# Designing a nanobody against a GFA family protein

The target is a GFA family protein from Rhodoblastus.

Target sequence: MTTTGGCLCGNIRYTLKAEPALTVVCHCTHCQKTSGSAFSTNLVIQRADIEFTGGEMAAYDDKADSGNTLKRSFCPKCGSSIMSESSGRPGAAVLKAGSLDDPSTVKPTMQIWTRSAQPWAKFAAEMVSMEKGR

Starting nanobody, numbered sequentially along the chain: EVQLVESGGGLVQPGGSLTLSCAASGSIDDIIYMAWYRQAPGKKRELVAGIFFDGTTNYMDSVKGRFTISRDNAKNSVYLQMNSLRAEDTAVYYCAAFFLDEDSRGEFTGYWGQGTLVTVSS

Structure prediction before any mutation:
């Protein structure tokens, strides 16, 4: 089975070589701003398991308090948020579930930063929940 | 840094059992989720089982009732007990561990082991 995705305009395309390890809803304020939503839905996966084709992504380096950067990649033509990677651990990636061609099979199992969650954003009670990133 | 080393693979007959171990080079107390993947030659890597920090587990459908994932924080280890093994369980099995950086917002750090081979053959 082949899992594929990309940006709205088709400039960025990818194929996944493995199932994501986790599907995580992140309520942090950075995810809210970069997604333009109450939260982002993140697929945790090994970077090497994402095969990109098409054009190049643009990126924003989102600095953490530790001095590490979270490189947030997006389509420069249409603005679609695609993935992020930490400079502290370059082998892992977070892929935005909304960029999948068929996101209907996504089943979030964890939510994080719930202390920043918008009060109108509610989910089924089947997620492991964390008030902060820990 | 966390390094993961899998062990316990080998050759086993159909219907047999194996226990895979994944030893971490540091404390796994901060690890949010640990998982076992497997990959047969020419196949996509599959998520077999996972275990969250609170003990909640998940399994792929074909292994439910046969495989059990567990973690032992005192030994910095996660285990996969595999019973009633079948030929289709033959694969390289990989351990993976995921945690959030202390100061990150929405980012995960993940580590992957090098794999241990399980062969189920009569």
């Amino acid at each position: 089975m082949t899992t594929t995705g990309g940006c709205l305009c088709g400039n960025i395309r990818y194929t996944l070589k493995a199932e994501p390890a986790l599907t995580v809803v992140c309520h942090c304020t950075h995810c809210q701003k970069t997604s333009g939503s109450a939260f982002s839905t993140n697929l945790v996966i090994q970077r090497a398991d994402i095969e990109f084709t098409g054009g190049e992504m643009a990126a924003y380096d989102d600095k953490a308090d530790s001095g590490n950067t979270l490189k947030r990649s997006f389509c420069p033509k249409c603005g679609s948020s695609i993935m992020s990677e930490s400079s502290g651990r370059p082998g892992a990636a977070v892929l935005k579930a909304g960029s999948l061609d068929d996101p209907s099979t996504v089943k979030p199992t964890m939510q994080i930063w719930t202390r920043s969650a918008q009060p109108w954003a509610k989910f089924a009670a089947e997620m492991v929940s964390m008030e902060k990133g820990r | 840094e966390v390094q993961l080393v899998e062990s316990g693979g080998g050759l086993v007959q159909p219907g047999g059992s194996l226990t895979l171990s994944c030893a971490a080079s540091g404390s796994i107390d901060d690890i949010i989720y640990m998982a076992w993947y497997r990959q047969a030659p020419g196949k996509k890597r599959e998520l077999v089982a996972g275990i969250f920090f609170d003990g909640t587990t998940n399994y792929m459908d074909s292994v439910k009732g046969r495989f059990t994932i567990s973690r032992d924080n005192a030994k910095n280890s996660v285990y996969l007990q595999m019973n009633s093994l079948r030929a289709e369980d033959t694969a390289v099995y990989y351990c993976a561990a995921f945690f959030l950086d202390e100061d990150s917002r929405g980012e995960f750090t993940g580590y992957w082991g090098q794999g241990t081979l399980v062969t189920v053959s009569s």

All structures and binding outcomes here are predicted from models of the complex, not measured.

## The binding loops

What does I32->V/F53->E/R105->H/Y111->W do to the starting nanobody, our initial baseline?

Result: The modelled interface deteriorates. Binder I32 and F53 cover a hydrophobic patch formed by target M110, V128 and M130. Their replacements leave it: V32 only grazes target R134, and E53 forms a salt bridge with that arginine. H105 keeps target H30 and adds C28, N42 and L70, while W111 loses target R89. Uncovering the patch plausibly outweighs the gains.

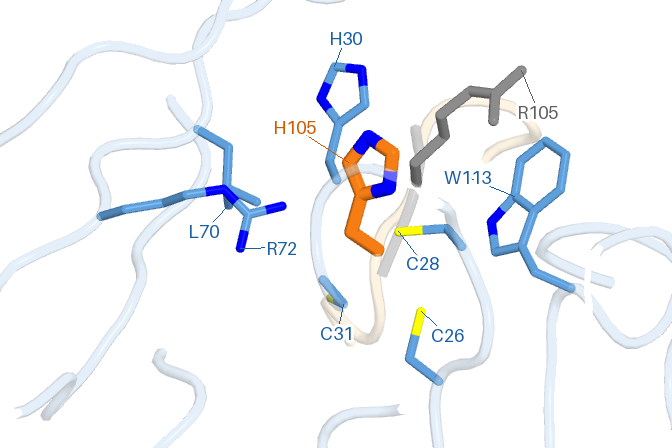
R105->H, with the old side chain gray, the new one orange, and target residues including C28, H30 and L70 blue. The close-ups each come from a single predicted structure, whose polar contacts are dashed; some don't hold up in repeat predictions, and the text doesn't count them.

How does enlarging two CDR3 rings with F98->W/F108->Y fare?

Result: It comes out behind in the prediction. W98 meets target A21 and V44, just as F98 does. Y108 keeps target L22 and V44 but gives up V24 and M110. Its hydroxyl may suit this nonpolar surface poorly, although the bulk of W98 could also contribute.

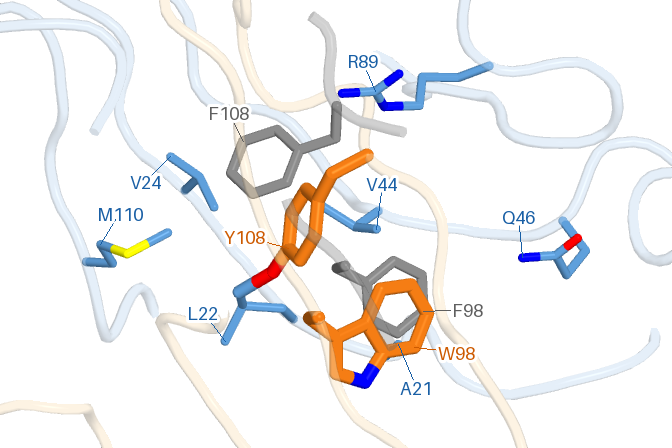
F98->W/F108->Y beside target A21, L22, V24, V44 and M110.

What happens with I32->L/D101->Y/S104->V/F108->Y?

Result: The variant underperforms badly in silico. It cannot be placed reliably on the target, so no new contacts are available to explain why. Binder D101 and S104 have no stable partners to lose, whereas I32 and F108 both touch target M110.

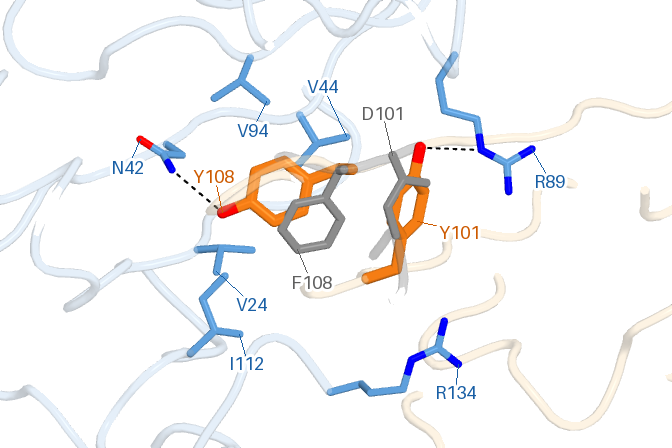
D101->Y/F108->Y with target V24, V44, V94 and R134.

## Around target L22 and I112

Does T56->D/L100->I alter the prediction?

Result: Predicted affinity is essentially unchanged, and the baseline stays. In CDR3, I100 rests against target I112 and G133 as leucine does, suggesting that either shape fits. In CDR2, D56 gives up only a glancing contact with target V128.

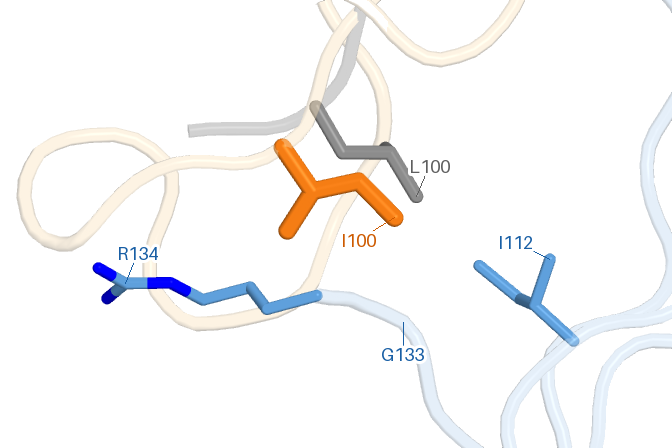
L100->I beside target I112, G133 and R134.

What follows from I32->L/Y33->V/F98->G/Y111->F?

Result: Predicted affinity falls sharply. In CDR1, V33 still touches target L22 but cannot make tyrosine's hydrogen bond to the target A21 backbone. Glycine at binder position 98 removes the ring lying against target A21 and V44. Because L32 and F111 retain their predecessors' partners, the two shortened residues are the likelier causes.

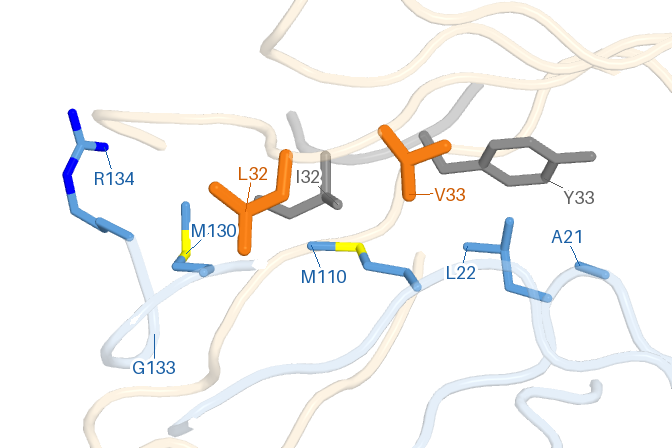
I32->L/Y33->V with target A21, L22, M110 and M130.

How does F52->W/F98->V/G110->L/Y111->D compare with the baseline?

Result: It underperforms in silico. V98 only brushes the target A21 and V44 surface that F98 covers, and D111 scarcely reaches target R89 despite the complementary charge. W52 trades target V128 for T109, while L110 gains target A21, I45 and Q46. These additions apparently do not make up for the lost aromatic packing.

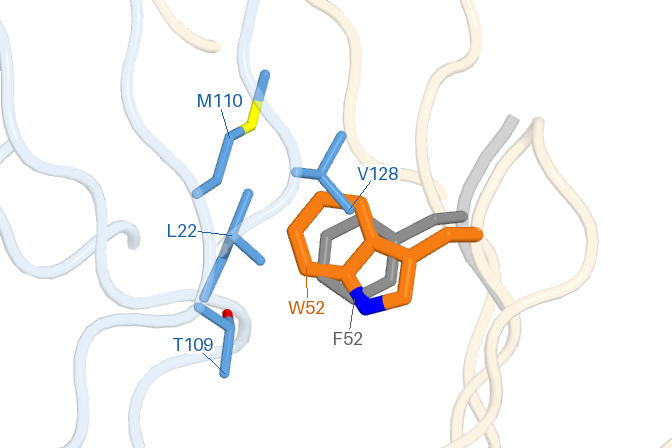
F52->W among target L22, T109, M110 and V128.

## The middle of CDR3

What is the effect of E107->R/F108->W?

Result: The modelled interface improves, and this variant becomes the baseline. R107 keeps glutamate's contact with target L70, adds S86 and hydrogen bonds to the target D62 backbone. A long, positive side chain plausibly suits the surroundings of that aspartate. W108 retains target L22, V24, V44 and M110 and extends to V94. Either substitution, or both, may account for the gain.

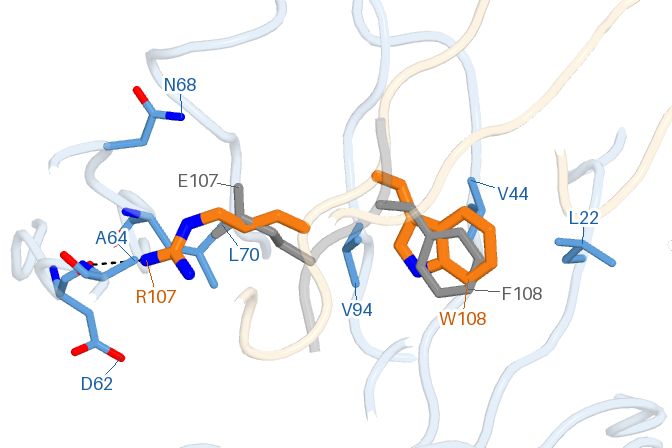
E107->R/F108->W with target L22, V44, D62, L70 and V94.

From this baseline, how does D103->S/W108->F perform?

Result: It comes out behind in the prediction. F108 loses target L22 and M110, although it picks up I112. Binder D103 has no stable partner in this baseline's model, and S103 only skims target A64 and S66. The smaller ring might be responsible, but its effect cannot be separated from that of removing the aspartate.

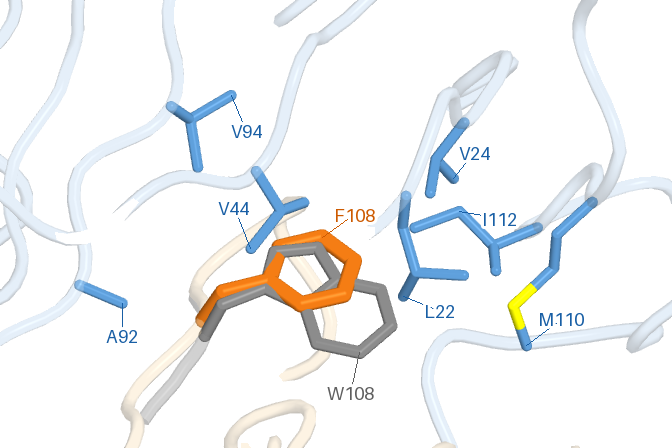
W108->F among target L22, V24, V44, M110 and I112.

What does S104->P/R105->G do?

Result: Predicted affinity rises, and both substitutions are carried forward. Binder S104 makes a backbone hydrogen bond to target W113. P104 instead sits against that tryptophan and takes over target C28 and H30 from binder R105. G105 lies lightly along target C26, C31 and their neighbours, and binder D103 gains a hydrogen bond to target N68. Proline followed by glycine may favor a turn that fits closely here.

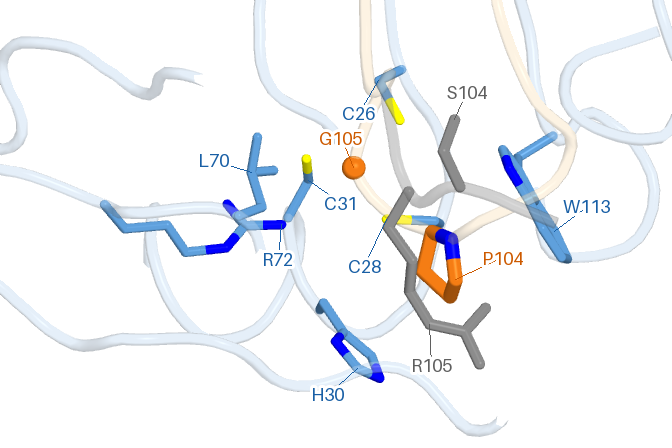
S104->P/R105->G beside target C26, C28, H30, C31 and W113.

How does the interface respond to Y33->E/D103->L?

Result: It deteriorates severely in the model, and no dependable binding arrangement emerges. In the baseline, binder Y33 engages target A21 and L22, while binder D103 hydrogen bonds to target S66 and N68. Leucine's side chain cannot form those bonds, and glutamate would bring charge to a nonpolar spot, so either could be damaging.

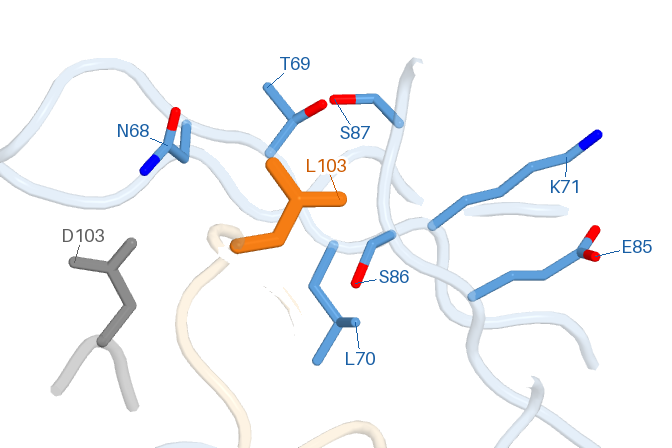
D103->L, overlaid on the baseline's pose, with target N68, L70 and S86.

Where does F52->M/E102->S/G106->P/W108->F land?

Result: It outperforms the baseline in silico and replaces it. Where binder G106 makes only faint contact, P106 nestles against target C26, C31, N42 and V94. The other sites give up contact: M52 loses target L22 and M110 while gaining T109, S102 loosens from target R134, and F108 holds just target V24 and V44. Binder D101 gains a backbone hydrogen bond with target R134.

Proline filling space and stiffening the loop is a plausible explanation, though it is not tested alone. W108->F now appears in both a gain and a loss, so tryptophan is not essential.

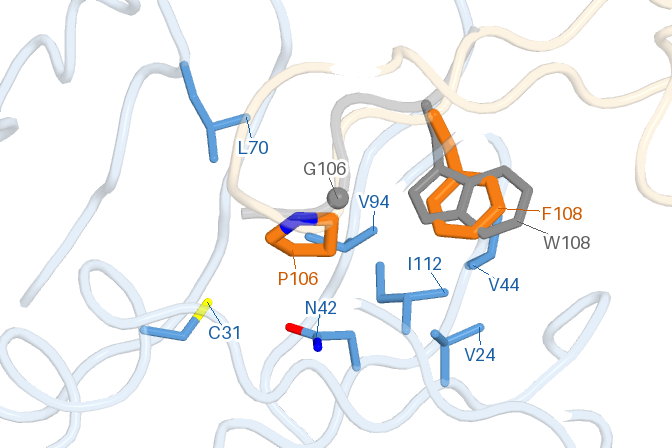
G106->P/W108->F with target V24, C31, N42, V44 and V94.

What comes of F53->Y/D103->I/P104->L/F108->L?

Result: The variant comes out far behind in the prediction, with no trustworthy placement. I103 lacks the carboxylate that bonds to target S66 and N68. L104 replaces the proline fitted against target C28, H30 and W113, and L108 removes the ring on target V24 and V44. Y53 adds a hydroxyl to the ring covering target V128 and M130. The blame cannot be apportioned.

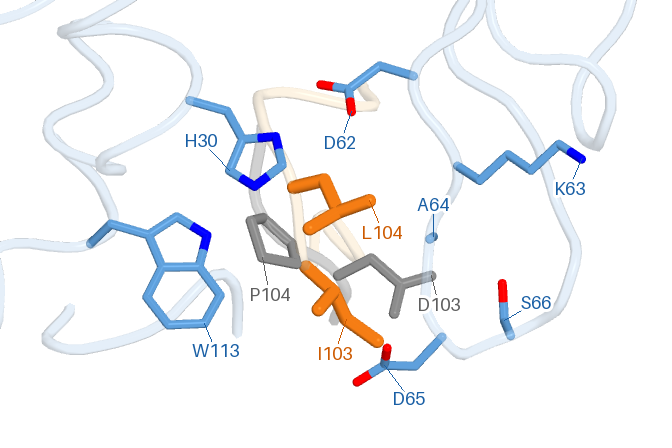
D103->I/P104->L with target H30, A64, S66 and W113.

And what about D103->I/P106->I?

Result: Predicted affinity falls steeply. I103 touches target N68 but loses the hydrogen bonds to target S66, N68 and W113. I106 keeps most of proline's partners, exchanging target C31 for V24. Binder D101 also loses its bond to target R134, and binder P104 slips off target C28, suggesting a disturbance along the loop.

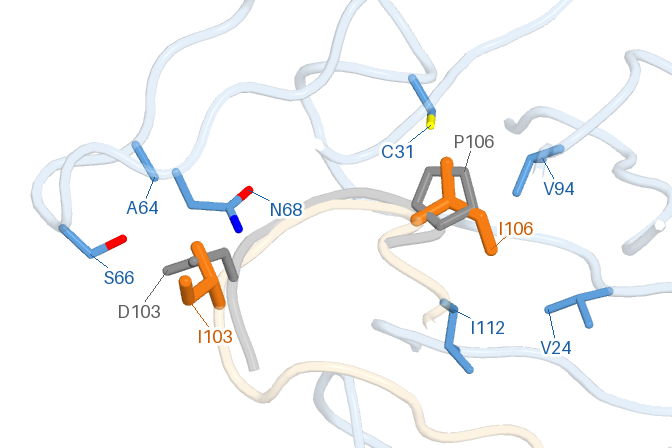
D103->I/P106->I with target V24, C31, S66, N68 and V94.

## CDR3 and the target's N-terminal stretch

What does L100->M/G110->P change?

Result: The modelled interface deteriorates greatly. M100 keeps target I112 and G133 but loses M130. P110, replacing a glycine with little contact, reaches target V44 and Q46. However, binder Y33 and Y37 lose hydrogen bonds to the target backbone at A21 and E19, respectively. Proline here may strain the base of CDR3 and shift the neighbouring binding face, though methionine could share the blame.

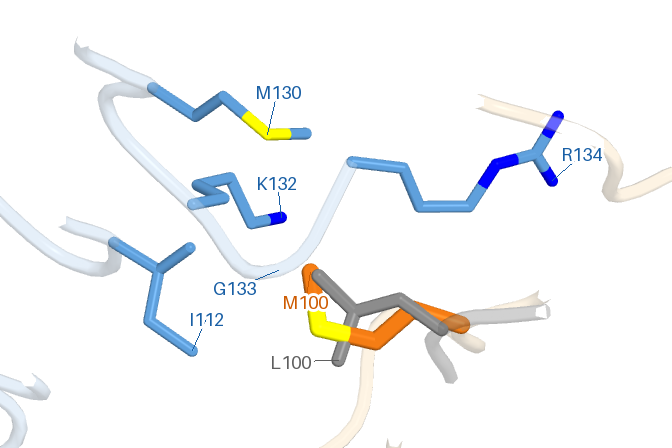
L100->M beside target I112, M130 and G133.

How does Y33->E/G105->H fare?

Result: It underperforms by a wide margin in silico. Unlike glycine, H105 hydrogen bonds to target H30 and D62. But E33 loses tyrosine's hold on target A21 and L22, and binder framework residue K44 lets go of target M1, T3 and A18. The loss of Y33 is the likelier cause, since every variant replacing it does far worse, though always alongside other substitutions.

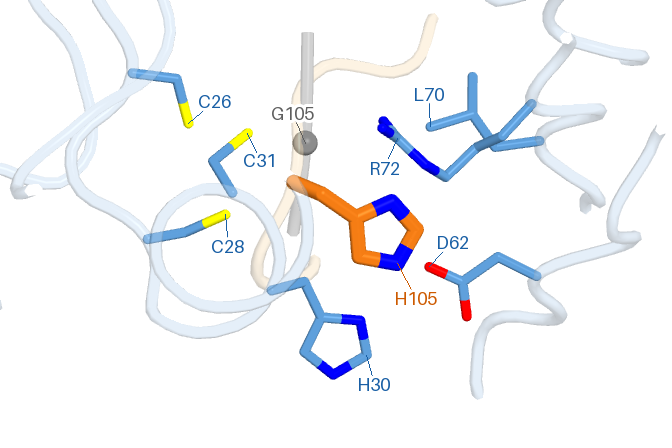
G105->H with target C28, H30, D62 and L70.

## The whole interface

The best design carries F52->M/E102->S/S104->P/R105->G/G106->P/E107->R, with position 108 back to phenylalanine. It comes out far ahead of the start in the prediction, and its interface is modelled with confidence.

Final sequence: EVQLVESGGGLVQPGGSLTLSCAASGSIDDIIYMAWYRQAPGKKRELVAGIMFDGTTNYMDSVKGRFTISRDNAKNSVYLQMNSLRAEDTAVYYCAAFFLDSDPGPRFTGYWGQGTLVTVSS

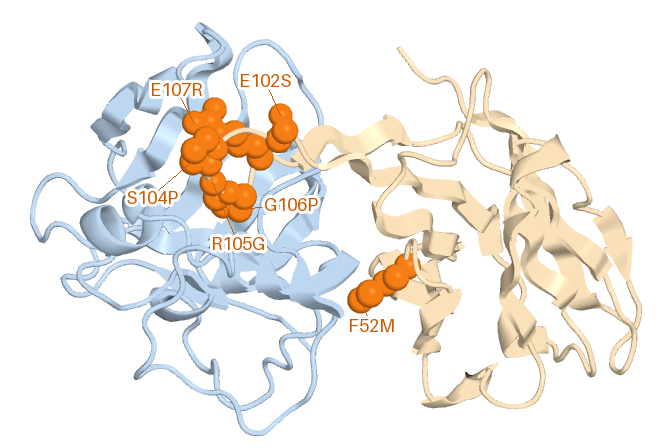
The final complex, with the target pale blue, the binder pale orange and side chains that differ from the start as orange spheres.

Because every variant combines substitutions, the preferences of individual positions are inferred. In CDR3, the predictions favor D103 for hydrogen bonds to target S66 and N68, a compact P104, G105 and P106 segment against the target's cysteine-rich surface, and R107 for a salt bridge to target D62.

They also favor hydrophobic cover: binder I32 and F53 over target M130, F98 on target A21 and V44, leucine or isoleucine at 100 against target I112, and phenylalanine or tryptophan at 108 on target V44. Binder Y33 and the framework residues Y37, K44, R45 and L47 hold the target's N-terminal stretch, largely by hydrogen bonding to its backbone.

The predictions argue against replacing binder Y33 or D103, shrinking F98, putting charge at 53, tyrosine or leucine at 108, or proline at 110. They tend to favor new contacts that leave these anchors in place.